Biochemist: The target is a LytTR family transcriptional regulator from Bacteroidota, possibly just one domain of it: MEESPNNTLKPIVLKTSVGFIFYDYIEVIMCCADGNNTIVFTTLKESSVKILHRISYIEKKYQNEKFLRCHKSYMINLVYLEKLLVKTHQAQLKGGYTVPLSNDCWRKLRNLTETSI

The starting nanobody, numbered sequentially like the target, is: QVKLEESGGGLVQAGGSLRLSCAASERTDSIKTMAWFRQAPGAEREFVAVINLDDGSTYYADSVKGRFTISRDNAKVTVYLQMNNLKREDTAVYFCAVSKYPVLASLVRYYKYWGQGTQVTVSS

Structure prediction before any mutation:
């Protein structure tokens, strides 16, 4: 008789104004900076949550090959990358989000598509 | 509570132009993105365009790219939708929506605050 995974804490733990919230890596679609805080966008019913950390703190703590700091104000989960928009240098994500890419990230992502396995 | 007022709708011949406006009446510093959606009779609300009020970045639906331009007033929480080369399929009620998050979002569920809409009718 197996219990659900609710006995195991999810690996991403983020501070909110009222406590801590737990996410799996695949539940996080993207983050955007909001002053000293971060807005995290998720696949869950509560689709966005304000986190009391800077985006750079979250980036450093949860380094992951799937997460990309694609802009000074945005971090995306590459699992949700849907389109690269050539004319505007933007990434479109599953879930209906469009974010800018820094020049470095544009080149990195384009290189991945050219060398994709 | 954000109150949105759309204006500028009306009847126009195909190939013509209209300019829609949307003004937010409250809390200008808490609104980060403003978007236009439209709804034709019997259809679901469809994304048109969105602008980030802080950096001016935009995103457009493919059906309007190159014909419509979303822009902002530097001094107010007001956005405009310049609609050129209008077609019959552009006939719809156009809605303004706003979000406090600085992300260009194209889905209806992302937006909590909506205007009442303004009718645009394109005749042949």
């Amino acid at each position: 008789m197996e219990e659900s995974p609710n006995n195991t804490l999810k690996p991403i733990v983020l501070k909110t104004s009222v406590g801590f919230i737990f996410y799996d890596y695949i539940e996080v679609i993207m983050c955007c900076a909001d002053g000293n805080n971060t807005i995290v966008f998720t696949t869950l019913k509560e689709s966005s949550v304000k986190i009391l950390h800077r985006i750079s703190y979250i980036e450093k703590k949860y380094q992951n090959e799937k997460f990309l700091r694609c802009h000074k104000s945005y971090m995306i989960n590459l699992v949700y990358l849907e389109k690269l928009l050539v004319k505007t240098h933007q990434a479109q994500l599953k879930g209906g989000y469009t974010v800018p890419l820094s020049n470095d990230c544009w080149r990195k992502l384009r290189n991945l598509t050219e060398t994709s396995i | 509570q954000v109150k949105l007022e759309e204006s500028g709708g009306g009847l126009v011949q195909a190939g013509g132009s209209l300019r829609l406006s949307c003004a937010a009446s409250e809390r200008t510093d808490s609104i980060k993105t403003m978007a236009w959606f439209r709804q034709a009779p019997g259809a679901e609300r469809e994304f048109v365009a969105v602008i980030n009020l802080d950096d001016g970045s935009t995103y457009y639906a493919d059906s309007v790219k190159g014909r419509f331009t979303i822009s902002r007033d530097n001094a107010k929480v007001t956005v405009y939708l310049q609609m050129n080369n209008l077609k019959r399929e552009d006939t719809a009620v156009y809605f303004c929506a706003v979000s406090k998050y600085p992300v260009l979002a194209s889905l209806v569920r992302y937006y909590k605050y909506w205007g009442q809409g303004t009718q645009v009718t394109v005749s042949s």

Structural biologist: All the structures and changes in binding discussed here are predicted, not measured.

Biochemist: What does Tyr101 to Val do, in the binder's CDR3?

Structural biologist: It is expected to make little difference, so the start remains the running best. Tyrosine lies against the target's Ile39 and Phe41, while the shorter valine reaches only Phe41, which suggests that the full ring is dispensable here.

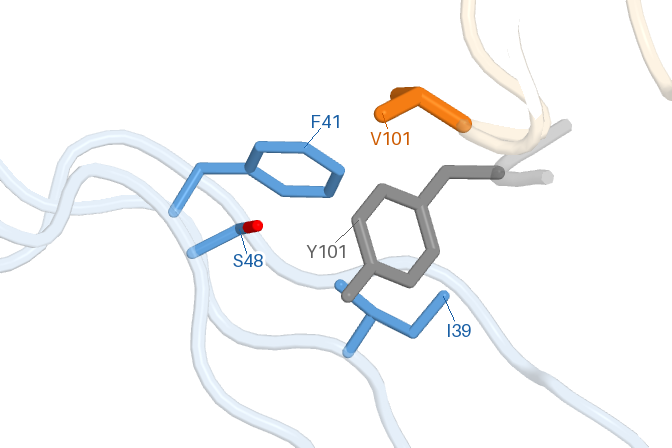
Tyr101 to Val, with the old side chain gray, the new one orange, and target Ile39, Phe41 and Ser48 blue. Each close-up shows one of several predicted models, with close polar atoms joined by dashes; the discussion ignores those that don't recur across predictions.

Biochemist: And Arg109 to Lys, in the same loop?

Structural biologist: This is expected to help, and it joins the running best. Neither side chain holds a steady target contact, so any effect is probably indirect. Binder Tyr101 and Tyr110 gain hydrogen bonds to target Ser48 and Tyr97, respectively, though two other contacts disappear.

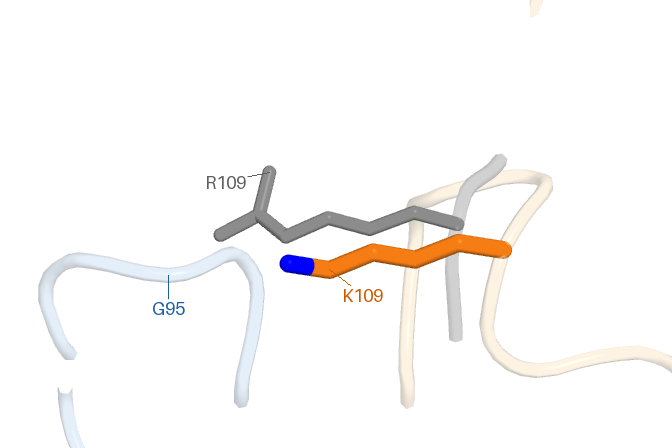
Arg109 to Lys, shown with target Gly95.

Biochemist: What about Tyr59 to Glu, in CDR2?

Structural biologist: That is expected to hurt badly. Tyrosine rests against target Leu85, Gln92 and Thr98 and hydrogen-bonds to Gln92. Glutamate keeps the bond and the Thr98 contact but loses the rest, so the ring's broad surface seems to matter.

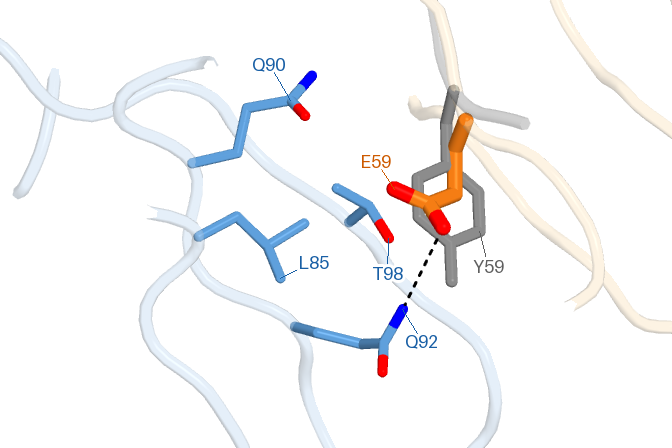
Tyr59 to Glu, with target Leu85, Gln92 and Thr98.

Biochemist: Suppose we combine Tyr101 to Trp with Ser106 to Ile, both in CDR3?

Structural biologist: The pair is expected to hurt greatly, and no reliable binding arrangement emerges. In the running best, Tyr101 touches target Ile39, Phe41 and Ser48, while Ser106 hydrogen-bonds to the backbone of target Gly96. Tryptophan adds bulk and isoleucine lacks a hydroxyl, but neither can be blamed alone.

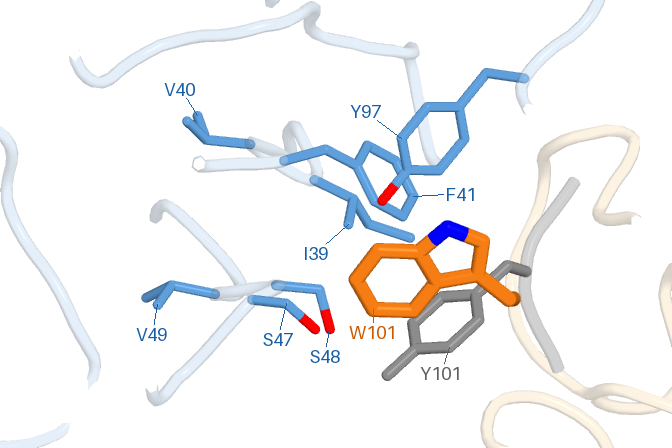
Tyr101 to Trp, overlaid on the earlier pose, with target Ile39, Phe41 and Ser48.

Biochemist: How does Tyr110 to Trp fare, further along CDR3?

Structural biologist: It is expected to hurt. Tryptophan spreads over target Phe41, Ser47, Ser48 and Tyr97, giving up tyrosine's hydrogen bond to Tyr97. The double ring may simply fit less well, despite touching more.

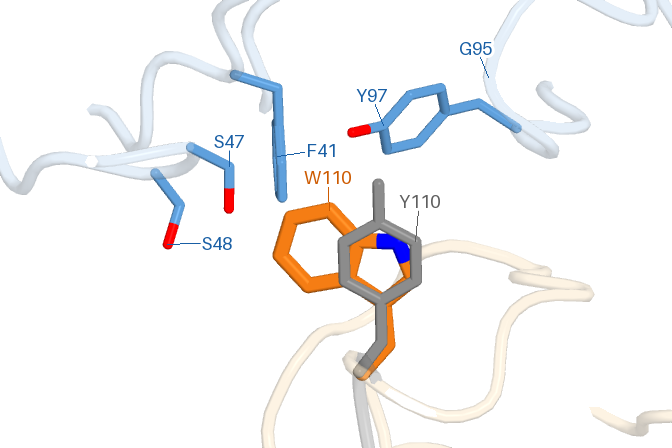
Tyr110 to Trp, with target Phe41, Ser47, Ser48 and Tyr97.

Biochemist: And Ala105 to Leu, in the middle of that loop?

Structural biologist: Leucine is expected to help, and we carry it forward. Alanine only grazes target Gly96, whereas leucine reaches the ring of target Tyr97, plausibly burying more nonpolar surface. Meanwhile, binder Val103 trades its contact with Tyr97 for one with target Cys32.

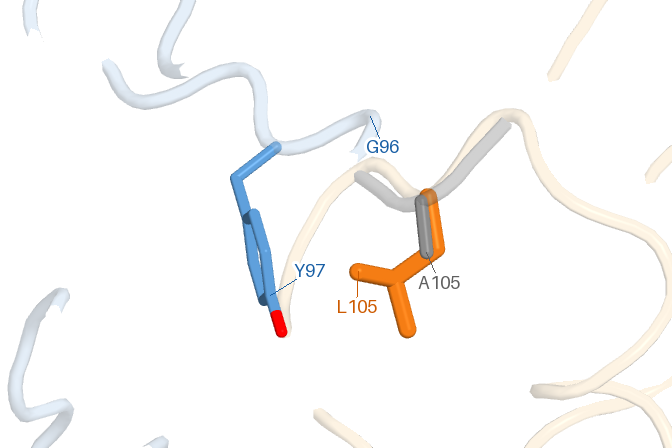
Ala105 to Leu, with target Gly96 and Tyr97.

Biochemist: Next door, what does Leu104 to Asp do?

Structural biologist: It is expected to hurt severely. Both residues touch target Thr98 and form a backbone hydrogen bond with it, so the contacts explain little. One possibility is the cost of stripping water from a charged group where leucine used to sit.

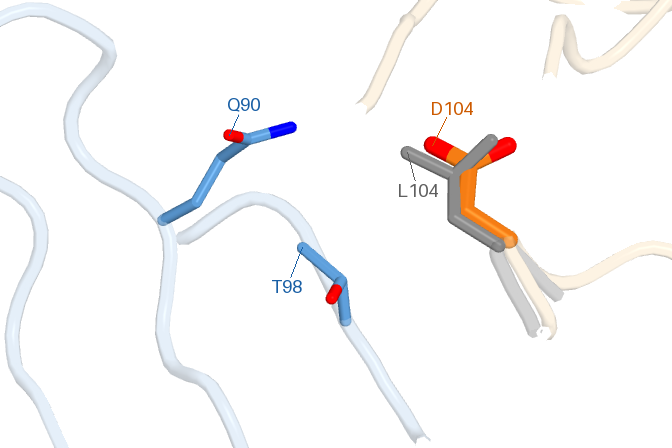
Leu104 to Asp, with target Gln90 and Thr98.

Biochemist: What about Pro102 to Gly together with Tyr110 to Phe?

Structural biologist: These CDR3 substitutions are expected to help, and both enter the running best. Glycine loses proline's contact with target Cys32 but keeps the backbone hydrogen bond to target Tyr74. Phenylalanine stays against target Tyr97 without hydrogen-bonding to it. Lys32 in the binder's CDR1 also gains a salt bridge to target Asp34. The loop may settle differently, but I can't divide the credit.

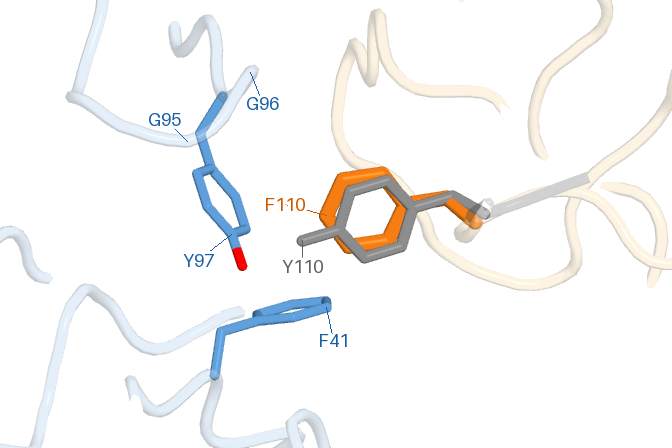
Tyr110 to Phe, with target Phe41 and Tyr97.

Biochemist: And Asp29 to Ser in CDR1, plus Phe110 to His?

Structural biologist: Binding is expected to stay about level, so neither is kept. Position 29 has no lasting target contact either way. Histidine still meets target Tyr97, and it also touches Gly96 and hydrogen-bonds to the backbone of Gly95.

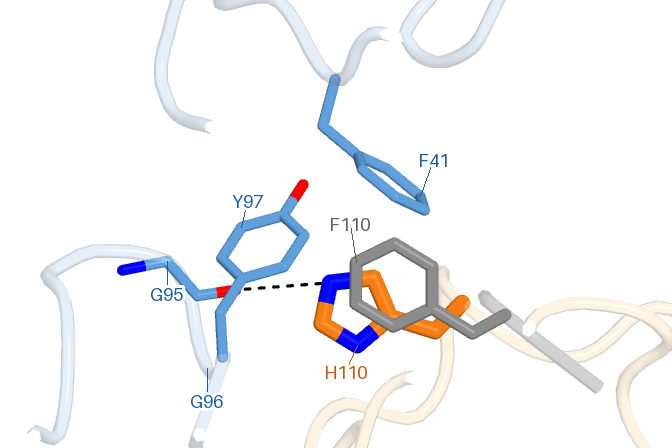
Phe110 to His, with target Gly95, Gly96 and Tyr97.

Biochemist: What happens with Leu105 to Lys?

Structural biologist: This variant is expected to hurt substantially. Lysine still lies along target Tyr97, but binder Lys32 loses its salt bridge and binder Val103 leaves target Cys32. A charge here may unsettle the surrounding interface.

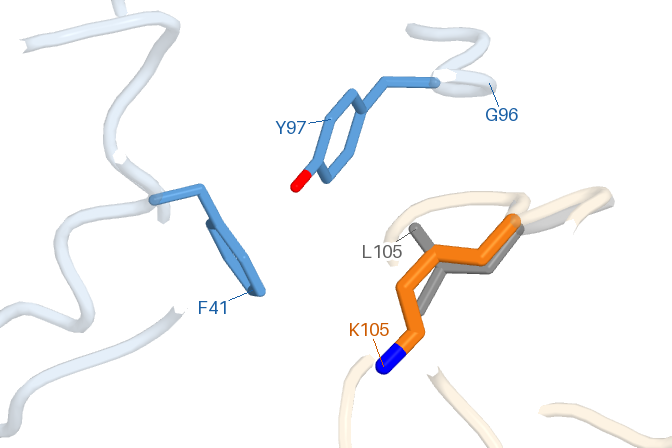
Leu105 to Lys, with target Phe41, Gly96 and Tyr97.

Biochemist: And Val103 to Leu, also in CDR3?

Structural biologist: It is expected to hurt a great deal. Valine nestles among target Met30, Cys32 and Phe41. Leucine keeps those and adds Tyr74, but the salt bridge to target Asp34 disappears. I infer a snug hydrophobic site where extra bulk shifts the binder.

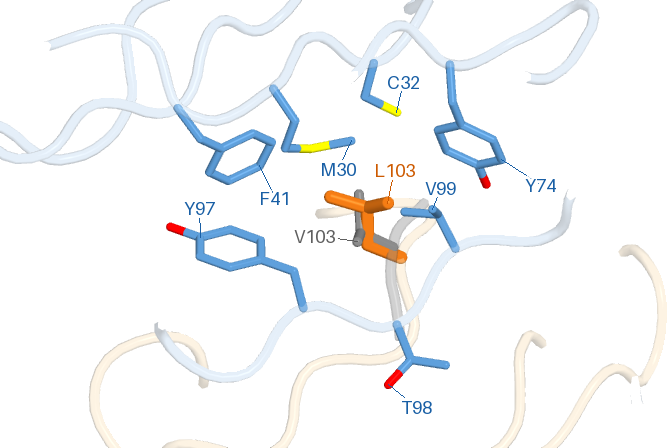
Val103 to Leu, with target Met30, Cys32, Phe41 and Tyr74.

Biochemist: In CDR2, what about Asn52 to Thr?

Structural biologist: It is expected to be roughly neutral and isn't adopted. Asparagine just brushes target Tyr74 and threonine makes no consistent contact, so little seems to be at stake.

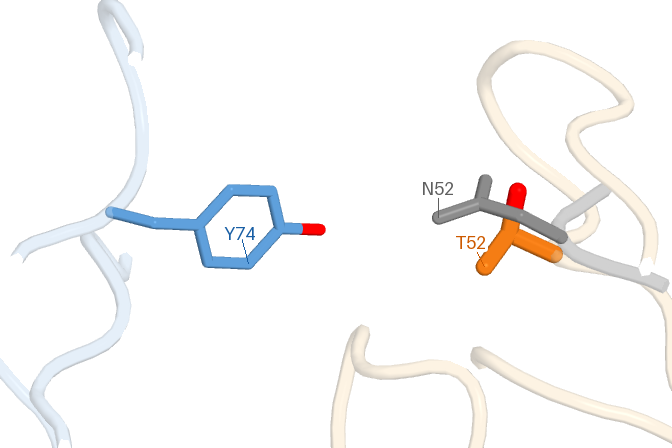
Asn52 to Thr, with target Tyr74.

Biochemist: How about Val103 to Phe?

Structural biologist: Phenylalanine is expected to hurt heavily. The binder adopts a different pose, with the ring against target Glu65, Lys66, Leu68 and Leu78. Presumably it cannot fit valine's site between target Met30, Cys32 and Phe41.

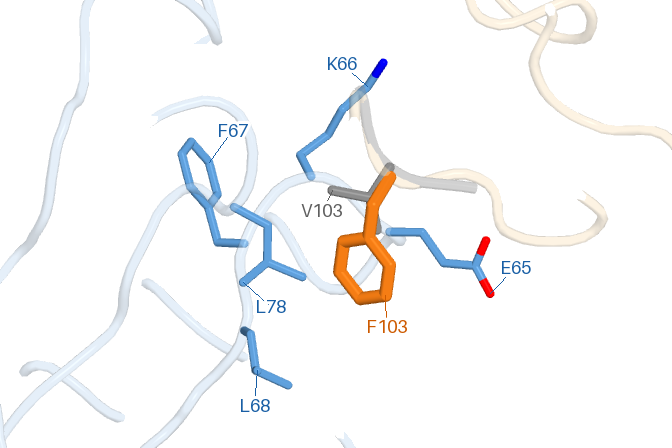
Val103 to Phe, with the old binder overlaid on the new pose, near target Glu65, Lys66, Leu68 and Leu78.

Biochemist: And Leu104 to Asn combined with Leu105 to Glu?

Structural biologist: Together they are expected to hurt sharply, leaving the binder's placement uncertain. The leucines cover target Thr98 and Tyr97, respectively. Polar replacements probably suit that surface poorly, though this variant can't separate their effects.

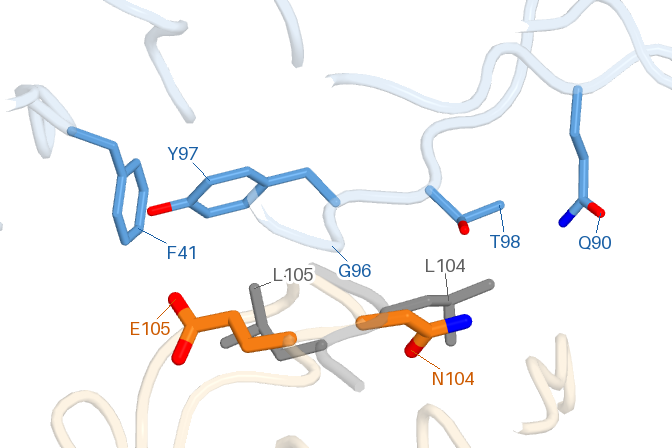
Leu104 to Asn and Leu105 to Glu, with target Tyr97 and Thr98.

Biochemist: What does Phe110 to His do alone?

Structural biologist: Binding is expected to be essentially unchanged, and phenylalanine stays. Histidine exchanges the contact with target Tyr97 for one with Gly96 and a hydrogen bond to the Gly95 backbone, apparently an even trade.

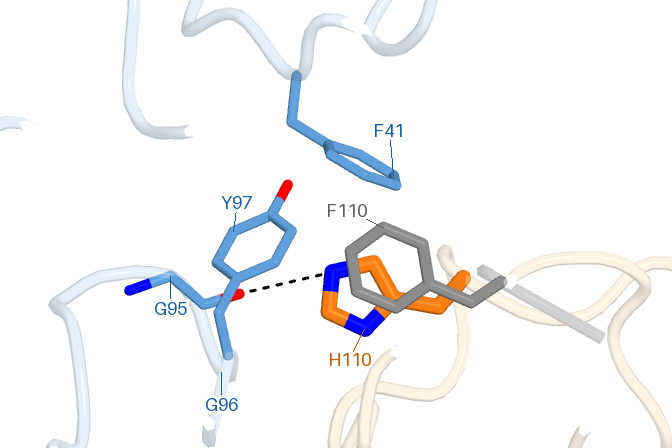
Phe110 to His, with target Gly95, Gly96 and Tyr97.

Biochemist: And Leu104 to Val?

Structural biologist: That is expected to hurt badly, with no dependable model of the complex. Valine is nonpolar too, but it is shorter and branches closer to the backbone. Leucine's shape may therefore matter for covering target Thr98 while their backbones pair.

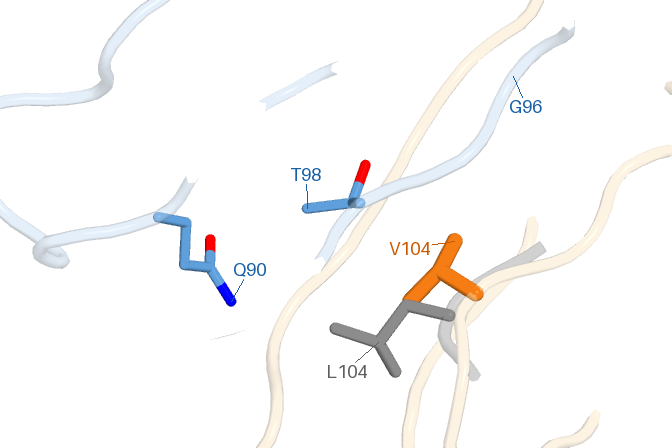
Leu104 to Val, with target Gln90, Gly96 and Thr98.

Biochemist: What about Phe110 to Ala?

Structural biologist: Alanine is expected to hurt. It loses the contact with target Tyr97 and, unlike histidine, gains nothing in return, which may explain the cost.

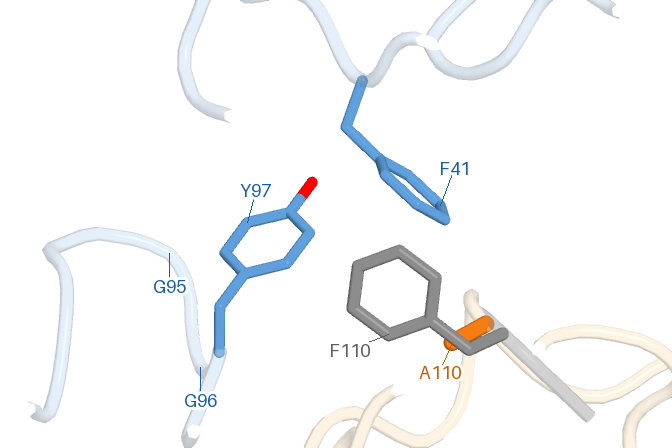
Phe110 to Ala, with target Gly95, Gly96 and Tyr97.

Biochemist: Which design is best overall?

Structural biologist: The one carrying Pro102 to Gly, Ala105 to Leu, Arg109 to Lys and Tyr110 to Phe. It is predicted to bind far better than the start, with a confidently modelled interface: QVKLEESGGGLVQAGGSLRLSCAASERTDSIKTMAWFRQAPGAEREFVAVINLDDGSTYYADSVKGRFTISRDNAKVTVYLQMNNLKREDTAVYFCAVSKYGVLLSLVKFYKYWGQGTQVTVSS

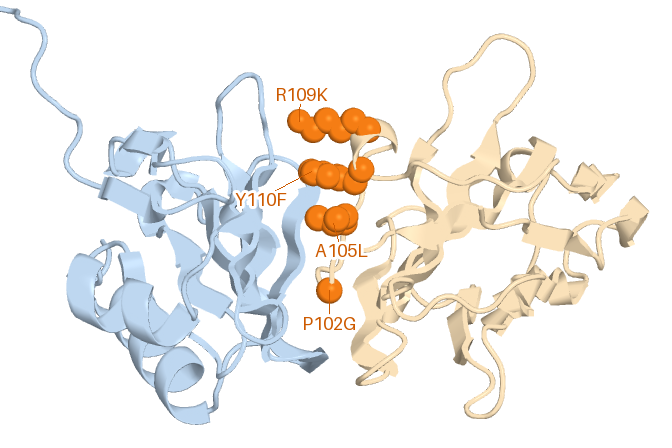
The final complex, with the target pale blue, the binder pale orange and the substituted side chains as orange spheres.

Biochemist: So what does this target want from a binder?

Structural biologist: The predictions favor a CDR3 whose backbone hydrogen-bonds to target Tyr74, Thr98 and Gly96, through binder positions 102, 104 and 106. Its side chains need closely fitted nonpolar shapes: valine at 103 among target Met30, Cys32 and Phe41, leucine at 104 on Thr98, and leucine at 105 on Tyr97. Position 110 prefers a single ring, while 101 accepts tyrosine or valine.

Outside that loop, they favor binder Tyr59 across target Leu85, Gln92 and Thr98. Salt bridges from binder Lys32 to target Asp34 and from binder Asp62 to target Lys83 also appear, though neither is tested directly. The predictions argue against larger residues at 103, valine at 104, tryptophan or alanine at 110, and the charged substitutions tried at 59, 104 and 105.